# Editing an antibody Fv against a bacterial DUF2914 domain-containing protein

Target (residues written without a prefix): MRVEEIGEAVEVIALFHSGRLSPLKFRWRENVYRVMRIQGGWTTDEGLTRYHHFAVVAEGPDVYELSYNERGHDWRIEKVSLVG

Starting Fv (heavy chain H: and light chain L:, each numbered sequentially): VH: EVQLQQSGPELVQPGASVKISCKTSGYNFIVHAVHWVKQSHGKSLEWIGGINPKYNLASYKQSFKDKATLTVDKSSSTAYMELNSLTSEDSAVYYCATGLLLYWGQGTLVTVSA VL: DILLTQSPAILSVSPGERVSFSCRASQSVDIYLHWFQQRINGSPRLLIEYIAVSESGIPSRFSGSGSGTDFTLTINSVESEDIADYYCQQSQSLPLTFGSGTKLEIK

Predicted starting complex, target first:
């Protein structure tokens, strides 16, 4: 398994349901990924800005780390964990 | 846009094998898994398995692991499912689907005659 | 394997009526519950994903709700084109599983 640092803006459709934010699908480099499972979530703070991070799995073994900027309402893909 | 075109209907004898094709277009073939789903006449849908073209990795429902073999041909953006040792219980419509079941093929009818 | 139980097996209604389809999961599927429509001789069509999110082009009369293990698909005012089988499906874990379906009929 290897981790690639990405740091790119992405478009995300997300759901606020039962008090939780869940990314549902994202477009990255012209491909649409539907989330099958969220492996984990955490927050970080930079100054007054809170970021919500999600480790998500689509249809394969790769894990995508998405971040949501609570202040700017924008999403990024930060890392991809690849098989092999 | 995204299209999955399956091979035509099959009428086969018990004990034979069939190989169903699913030619895809309109998306990057290696980004999404291709899933296969069985539907017996008038019944619910049953997931058989899925194959990830990026890693050439297949996963199967336990009941199908000795029945179905999933493969892909990246150069033609085509997925295949081979069903072996056919019996009348294998008579069904078989679908391919991608984008985690967002886009579906038209279905392939397999009829196993006695 | 996650079992999805749909009820009733058949709904028979008149045009304009409100109908609800029930789906219960044998264990939590969180938000990973989806609804499909299948017309006679057609392929399954994704209607509602992630409990309540409509696919592009789906009429607004379709809505989904629920949480965890209990989910509902609702058609506010049934139209004749809605005659079909409706399936719930979970993507929380492999194997992917579908409910047994509910057939919608028009009287």
């Amino acid at each position: 398994m290897r981790v690639e640092e990405i740091g790119e803006a992405v478009e995300v459709i997300a759901l606020f349901h039962s008090g939780r934010l869940s990314p549902l699908k994202f477009r990255w480099r012209e491909n649409v990924y539907r989330v099958m499972r969220i492996q984990g979530g955490w927050t970080t703070d930079e100054g007054l800005t809170r970021y919500h991070h999600f480790a998500v799995v689509a249809e394969g073994p790769d894990v995508y780390e998405l971040s949501y900027n609570e202040r700017g309402h924008d999403w990024r893909i930060e890392k991809v964990s690849l098989v092999g | 846009e995204v299209q999955l075109q399956q091979s035509g209907p099959e009428l086969v004898q018990p004990g034979a094998s069939v190989k169903i094709s699913c030619k895809t277009s309109g998306y990057n073939f290696i980004v999404h898994a291709v899933h296969w789903v069985k539907q017996s006449h008038g019944k619910s849908l049953e997931w058989i398995g899925g194959i990830n073209p990026k890693y050439n990795l297949a996963s199967y429902k336990q009941s199908f692991k000795d029945k179905a073999t999933l493969t892909v041909d990246k150069s033609s953006s085509t997925a295949y499912m081979e069903l072996n040792s056919l019996t009348s219980e294998d008579s069904a419509v078989y679908y391919c689907a991608t984008g985690l079941l967002l886009y579906w093929g038209q279905g392939t009818l397999v009829t196993v005659s006695a | 394997d996650i079992l999805l139980t749909q009820s009733p097996a058949i709904l028979s209604v008149s045009p304009g009526e409100r109908v609800s389809f029930s789906c219960r999961a044998s264990q939590s599927v969180d938000i990973y519950l989806h609804w499909f429509q299948q017309r006679i001789n057609g392929s399954p069509r994704l209607l509602i994903e992630y409990i309540a999110v409509s696919e592009s082009g789906i009429p607004s009369r379709f809505s989904g709700s629920g949480s965890g293990t209990d989910f509902t698909l609702t058609i506010n005012s049934v139209e004749s084109e809605d005659i079909a089988d409706y399936y719930c499906q979970q993507s929380q874990s492999l194997p992917l599983t579908f409910g047994s379906g509910t057939k919608l009929e028009i009287k």

All structures and binding changes here came from a computational model judging predicted interfaces, not from measurement.

## Variant 1

H:H32N, H:N52S and H:G99I were applied to the starting design. H:His32 (CDR-H1) had hydrogen-bonded to Glu59 and the Val32 backbone, H:Asn52 (CDR-H2) had grazed Glu59, Gly60 and Pro61, and the H:Gly99 backbone (CDR-H3) had bonded to Arg34.

Predicted binding was essentially unchanged. H:Asn32 lost the histidine's bonds and H:Ser52 made no lasting contact, while H:Ile99 leaned against Arg34 and added a backbone bond to Glu59. Gains and losses may have cancelled.

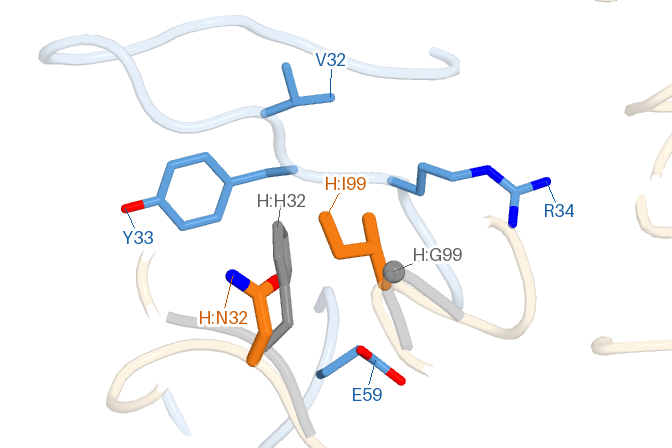
H:G99I and H:H32N near Val32, Tyr33, Arg34 and Glu59, with old side chains gray, new ones orange and target residues blue. Throughout, dashed lines are the polar contacts of just the one model drawn; some don't hold up in repeat predictions, and the text doesn't count them.

## Variant 2

H:H32Q alone replaced the histidine that bonded to Val32 and Glu59.

The modelled interface held level, and the starting design remained the running best. Glutamine kept the Val32 backbone bond but lost Glu59, whose backbone bonded to H:Asn52 instead, possibly compensating.

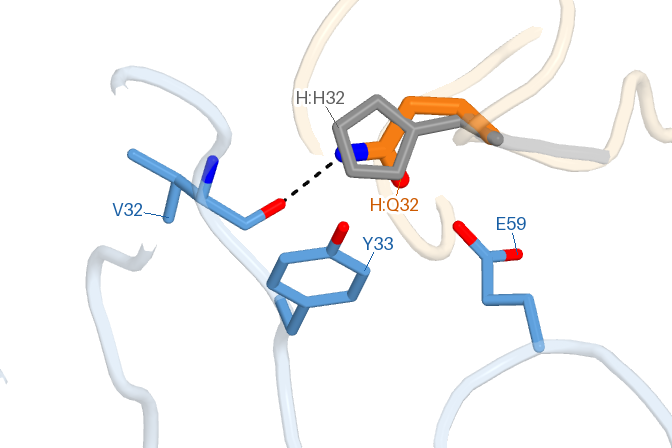
H:H32Q beside Val32, Tyr33 and Glu59.

## Variant 3

H:N52S alone shortened the asparagine that skimmed the loop from Glu59 to Pro61.

The edit was predicted to boost binding, and this became the running best. Serine only brushed Pro61. The H:Gly99 backbone gained a bond to Glu59, while H:His32 lost its bond to Val32. A smaller residue may have let the loop settle better, a benefit perhaps masked by the other edits in variant 1.

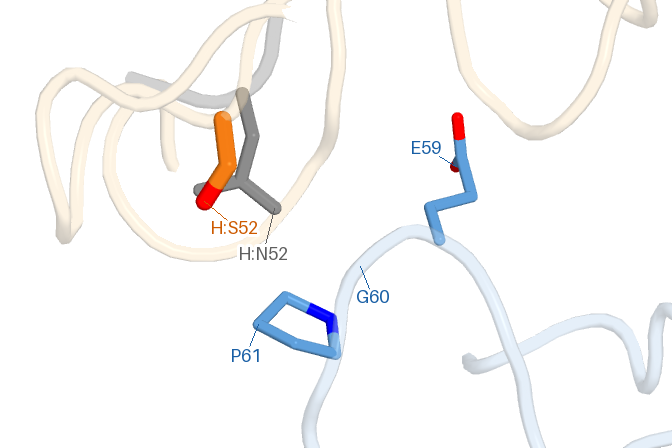
H:N52S beside Glu59, Gly60 and Pro61.

## Variant 4

L:Y50W enlarged a CDR-L2 tyrosine that lay against Leu24 and hydrogen-bonded to the backbones of Leu24 and Val35.

Predicted binding was weaker. Tryptophan covered Leu24, Lys25 and Arg34 but made neither bond, and the H:Leu100 backbone lost its bond to Arg34. The extra surface apparently could not replace a well-placed hydroxyl.

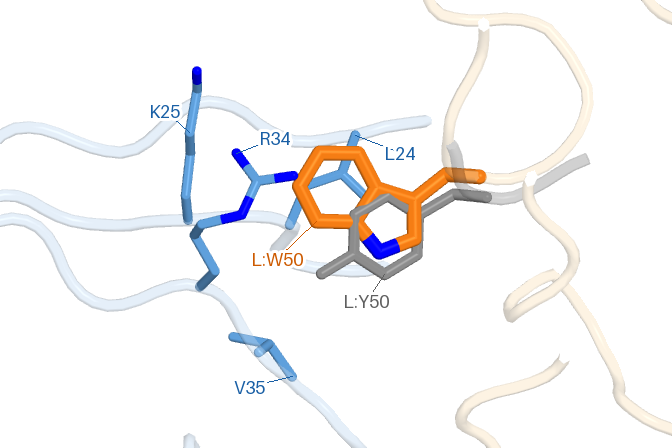
L:Y50W with Leu24, Lys25, Arg34 and Val35.

## Variant 5

H:N56D, H:G99I and L:Y32F came together. H:Asn56 (CDR-H2) had no lasting target contact, and the H:Gly99 backbone bonded to Arg34 and Glu59. L:Tyr32 (CDR-L1) rested on Met36 and Arg37 and bonded to the Ile38 backbone.

The set was expected neither to help nor to hurt, and was not kept. H:Asp56 stayed clear of the target, and H:Ile99 pressed against Arg34 but lost Glu59. L:Phe32 traded the hydrogen bond for contact from Val35 through Ile38.

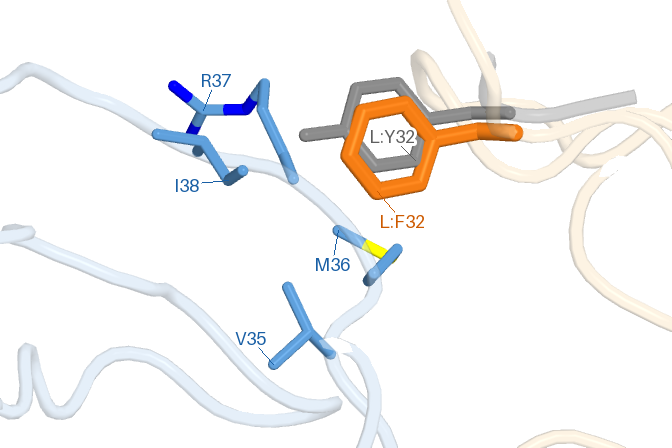
L:Y32F along Val35, Met36, Arg37 and Ile38.

## Variant 6

This variant combined H:L100Y, L:Y32E and L:E49L. H:Leu100 (CDR-H3) had nestled among Arg34, Met36 and Glu59, its backbone bonding to Arg34 and Glu59. L:Tyr32 had contacted Met36 through Ile38, and the framework residue L:Glu49 had formed salt bridges with Lys25 and Arg34.

The modelled interface deteriorated sharply, and the antibody could not be placed reliably. Crowding at H:100, a charge replacing a ring and the removal of salt bridges were all plausible causes.

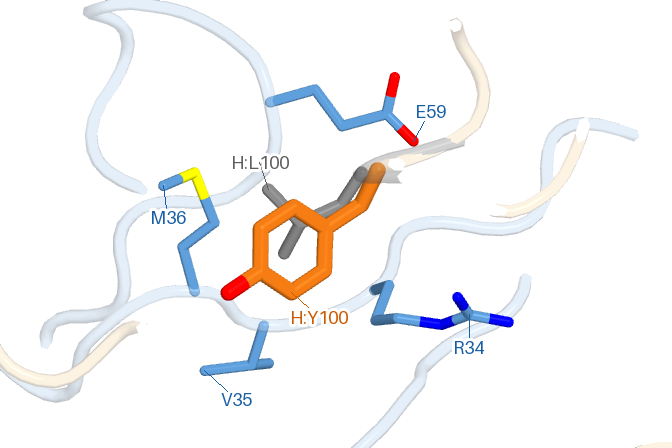
H:L100Y with Arg34, Val35, Met36 and Glu59.

## Variant 7

L:E49D, L:Y50I and L:L96I altered the glutamate bridging Lys25 and Arg34, the tyrosine bonded to Leu24 and Val35, and a CDR-L3 leucine in faint contact with Met36.

Together they were predicted to diminish binding. The shorter L:Asp49 reached Arg34 but not Lys25, L:Ile50 touched Leu24 without hydrogen bonds, and L:Ile96 stayed marginal. The missing polar contacts probably mattered, although no edit was isolated.

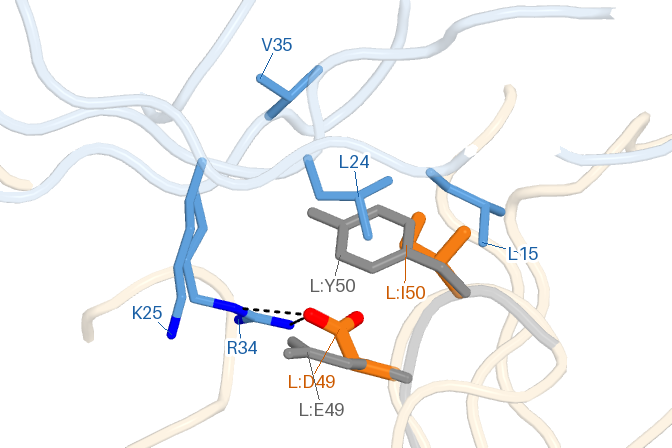
L:Y50I and L:E49D near Leu15, Leu24, Lys25, Arg34 and Val35.

## Variant 8

H:L100D, L:Y32F and L:E49W changed the leucine among Arg34, Met36 and Glu59, the tyrosine over Met36 and Arg37, and the glutamate paired with Lys25 and Arg34.

The combination was predicted to destabilize the complex severely. H:Asp100 retained only contact with Arg34, and L:Trp49 lay against Lys25 and Arg34 without salt bridges. L:Phe32 sat as in variant 5. With H:Gly99 and H:Leu102 also letting go of Arg34, a weakened hold on that arginine seemed the likeliest cause.

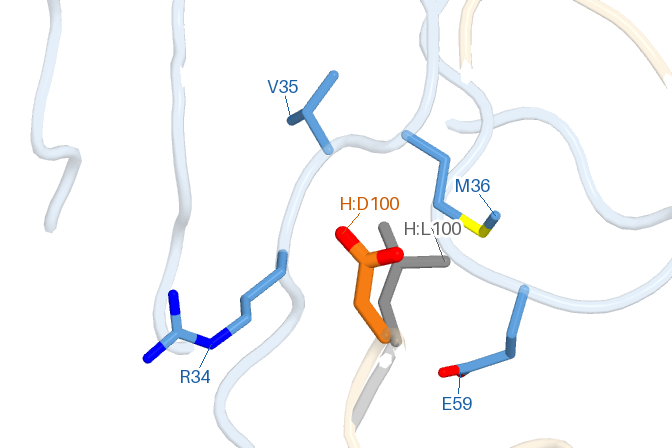
H:L100D with Arg34, Val35, Met36 and Glu59.

## Variant 9

L:L96D put a charge in place of the leucine that grazed Met36.

This was expected to hurt binding. Aspartate made no lasting target contact, and so small a loss hardly explained the result. An unpaired charge near the junction of the two antibody chains may have been costly.

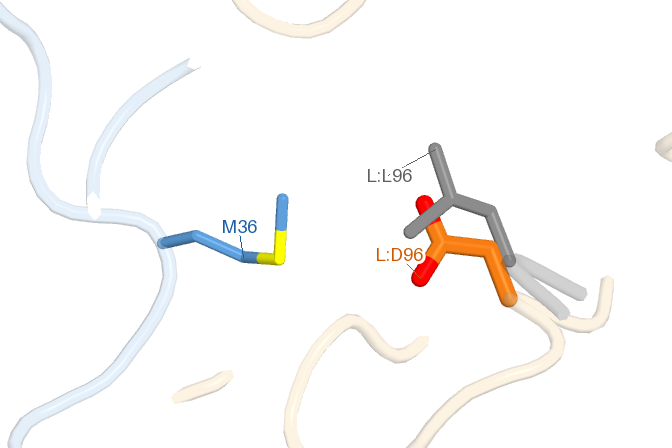
L:L96D near Met36.

## Variant 10

L:Y32F alone removed the hydroxyl from the ring that rested on Met36 and Arg37 and bonded to the Ile38 backbone.

The modelled interface improved, giving a new running best. Phenylalanine lay along Val35, Met36, Arg37 and Ile38, and L:Ser91 gained contact with Met36, although H:His32 lost its hydrogen bond to Glu59. Closer nonpolar packing apparently outweighed the lost bonds. In variants 5 and 8, the accompanying edits had presumably obscured this benefit.

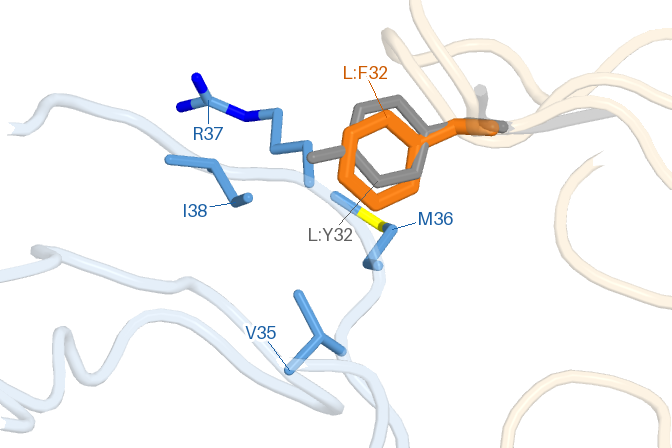
L:Y32F along Val35, Met36, Arg37 and Ile38.

## Variant 11

H:V31L, L:S91T and L:Q92N were applied together. H:Val31 (CDR-H1) had touched Asn31. In CDR-L3, L:Ser91 had contacted Met36 and bonded to its backbone, while L:Gln92 had skimmed Met36 and Arg37.

Predicted binding was stronger, and all three edits joined the running best. Each new residue kept its predecessor's contacts. Elsewhere, H:His32 regained its Glu59 bond, H:Ala33 paired with Glu59 backbone to backbone in place of its earlier contacts, and H:Ser52 settled against Pro61. The fit around that loop may have improved, but no single edit could be credited.

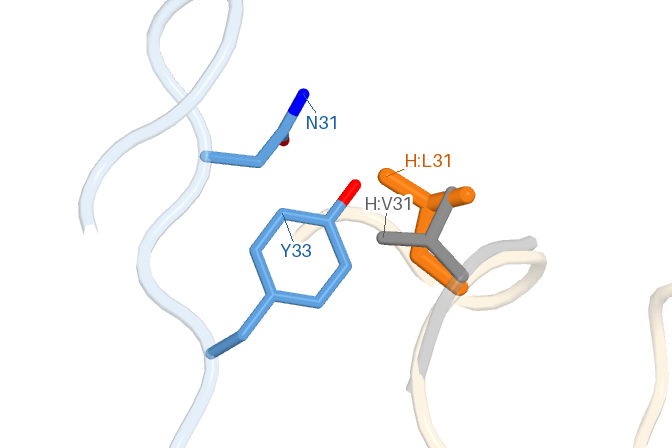
H:V31L beside Asn31 and Tyr33.

## Variant 12

L:N92R introduced a long, basic side chain where asparagine had lightly touched Met36 and Arg37.

The edit was predicted to destabilize the complex. The new arginine sat close to Arg37, suggesting repulsion that the neutral glutamine and asparagine had avoided. L:Leu94 also lost contact with Met36.

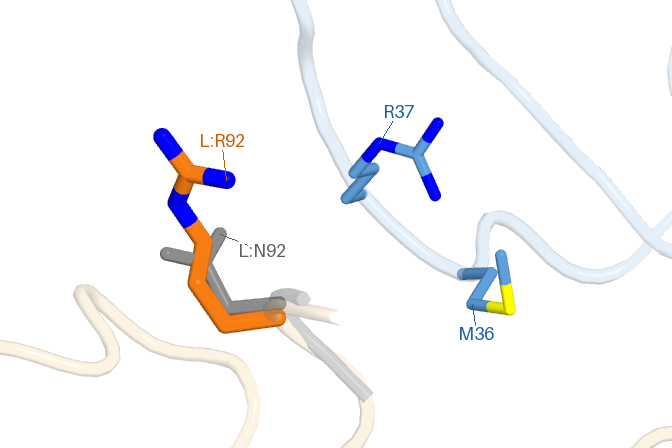
L:N92R beside Met36 and Arg37.

## Variant 13

H:Y55D replaced a CDR-H2 tyrosine that lay against Pro61, Asp62 and Val83 and hydrogen-bonded to Asp62 and the Val83 backbone.

The modelled interface deteriorated. Aspartate kept none of these interactions and brought a negative charge near Asp62, so lost contact and repulsion probably both contributed.

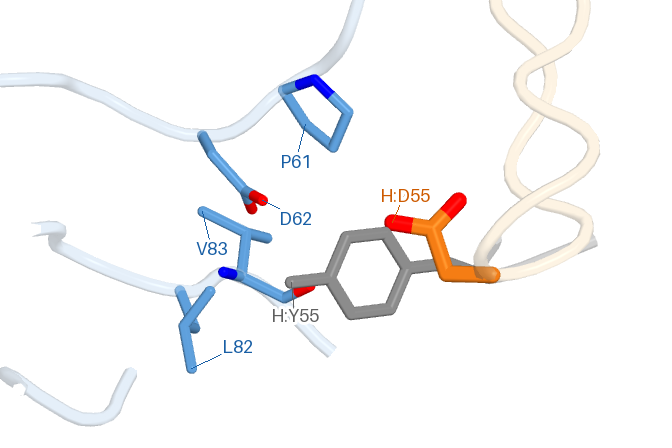
H:Y55D with Pro61, Asp62, Leu82 and Val83.

## Variant 14

H:Y55F kept the ring of the same tyrosine but removed the hydroxyl directed at Asp62 and Val83.

It was predicted to diminish binding. Phenylalanine still touched Pro61 and Asp62, but lost the hydrogen bonds and all contact with Val83. Unlike the hydroxyl at L:32, this one appeared to be worth keeping.

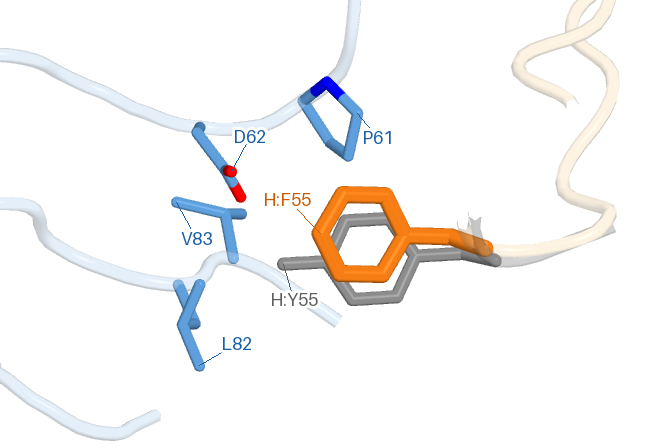
H:Y55F with Pro61, Asp62, Leu82 and Val83.

## Variant 15

H:L100E, L:Y50D and L:I51V were combined. H:Leu100 had contacted Arg34, Met36 and Glu59, L:Tyr50 had bonded to the Leu24 and Val35 backbones, and L:Ile51 (CDR-L2) had touched His17.

Predicted binding was far weaker, with no trustworthy binding arrangement. An acid near Glu59 and the loss of the tyrosine were plausible causes, but their effects could not be separated.

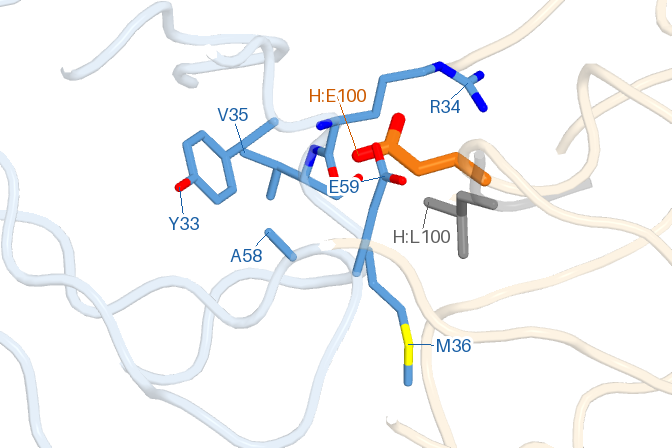
H:L100E, overlaid on the earlier design's pose, with Tyr33, Arg34, Val35, Met36, Ala58 and Glu59.

## Variant 16

H:L100A trimmed the leucine that sat among Arg34, Met36 and Glu59 and bonded to Arg34 through its backbone.

Predicted binding stayed about the same, so leucine was retained. Alanine still touched those residues. The backbone bonds at H:99 and H:100 shifted from Arg34 to Glu59, and Arg34 also lost H:Leu102 and its salt bridge with L:Glu49. Leucine's bulk thus seemed dispensable, and some loss around Arg34 tolerable when Glu59 took up the bonds.

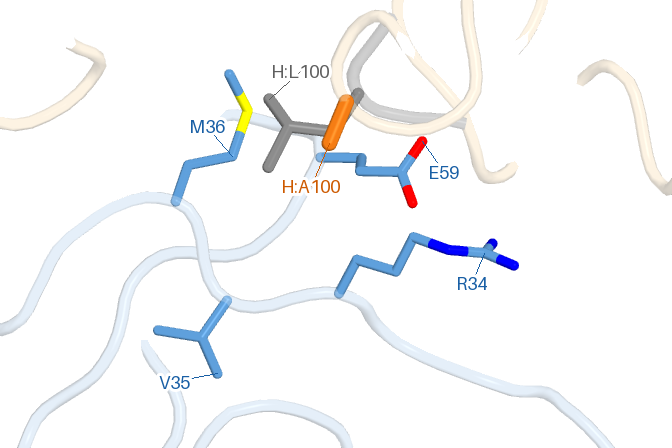
H:L100A with Arg34, Val35, Met36 and Glu59.

## Variant 17

L:T91F placed a ring where threonine had contacted Met36 and bonded to its backbone.

This was expected to hurt binding badly. Phenylalanine still touched Met36 but could not make the hydrogen bond. L:Phe32 lost Val35 and H:Leu100 lost its bond to Arg34, suggesting that the ring crowded a site suited to serine or threonine. New CDR-H1 contacts did not compensate.

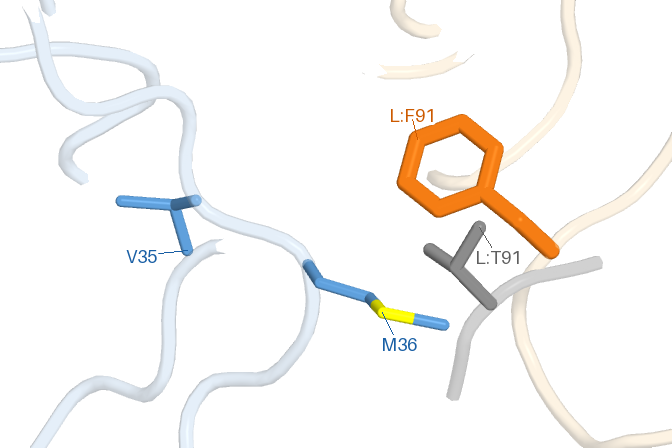
L:T91F beside Val35 and Met36.

## Variant 18

L:F32E exchanged the ring lying along Val35 through Ile38 for an acid.

The edit was predicted to diminish binding greatly, and the model found no dependable placement. Despite the nearby Arg37, this patch apparently needed a broad nonpolar face more than an opposite charge. The same substitution could have been enough to explain variant 6.

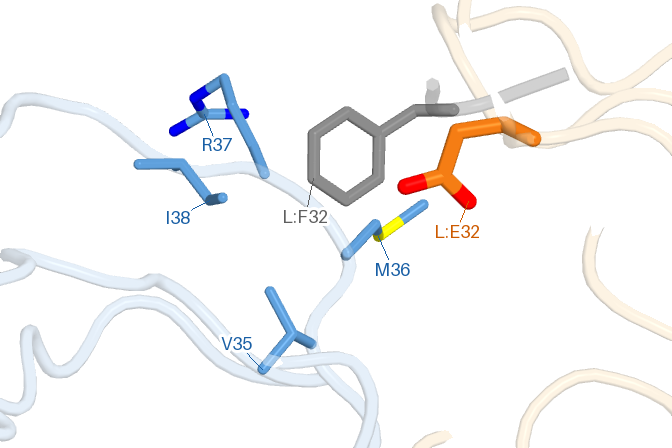
L:F32E with Val35, Met36, Arg37 and Ile38.

## What the predictions favor against this target

Variant 11 was the overall best, carrying H:V31L, H:N52S, L:Y32F, L:S91T and L:Q92N. Its interface was modelled with confidence, and its predicted binding was far stronger than that of the starting design.

Final Fv: VH: EVQLQQSGPELVQPGASVKISCKTSGYNFILHAVHWVKQSHGKSLEWIGGISPKYNLASYKQSFKDKATLTVDKSSSTAYMELNSLTSEDSAVYYCATGLLLYWGQGTLVTVSA VL: DILLTQSPAILSVSPGERVSFSCRASQSVDIFLHWFQQRINGSPRLLIEYIAVSESGIPSRFSGSGSGTDFTLTINSVESEDIADYYCQQTNSLPLTFGSGTKLEIK

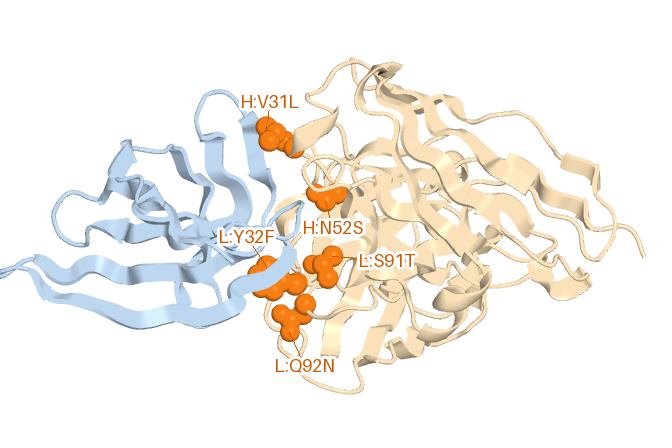
The whole final complex, with the target pale blue, the binder pale orange and side chains that differ from the start as orange spheres.

Along the stretch from Arg34 to Ile38, the predictions favored phenylalanine at L:32, a small hydroxyl-bearing residue at L:91 to bond with the Met36 backbone, and leucine or alanine at H:100. Beside Lys25 and Arg34 they favored glutamate at L:49, although that position was only edited alongside others.

Tyrosine was preferred at L:50 and H:55, where its hydroxyl could reach the target's backbone and, at H:55, also Asp62. The loop from Glu59 to Pro61 suited a small serine at H:52, while H:32 tolerated glutamine. The salt bridges from H:Lys54 to Asp62 and from L:Asp30 to Arg20 remained in the final model but were never tested.

The predictions argued against like charges facing Arg37 or Asp62, acids at L:32 or L:96, and a bulky ring at L:91. Acidic or aromatic residues at H:100 were also suspect, though seen only in combinations. Overall, the modelled gains came from modest side-chain changes that left most existing contacts in place.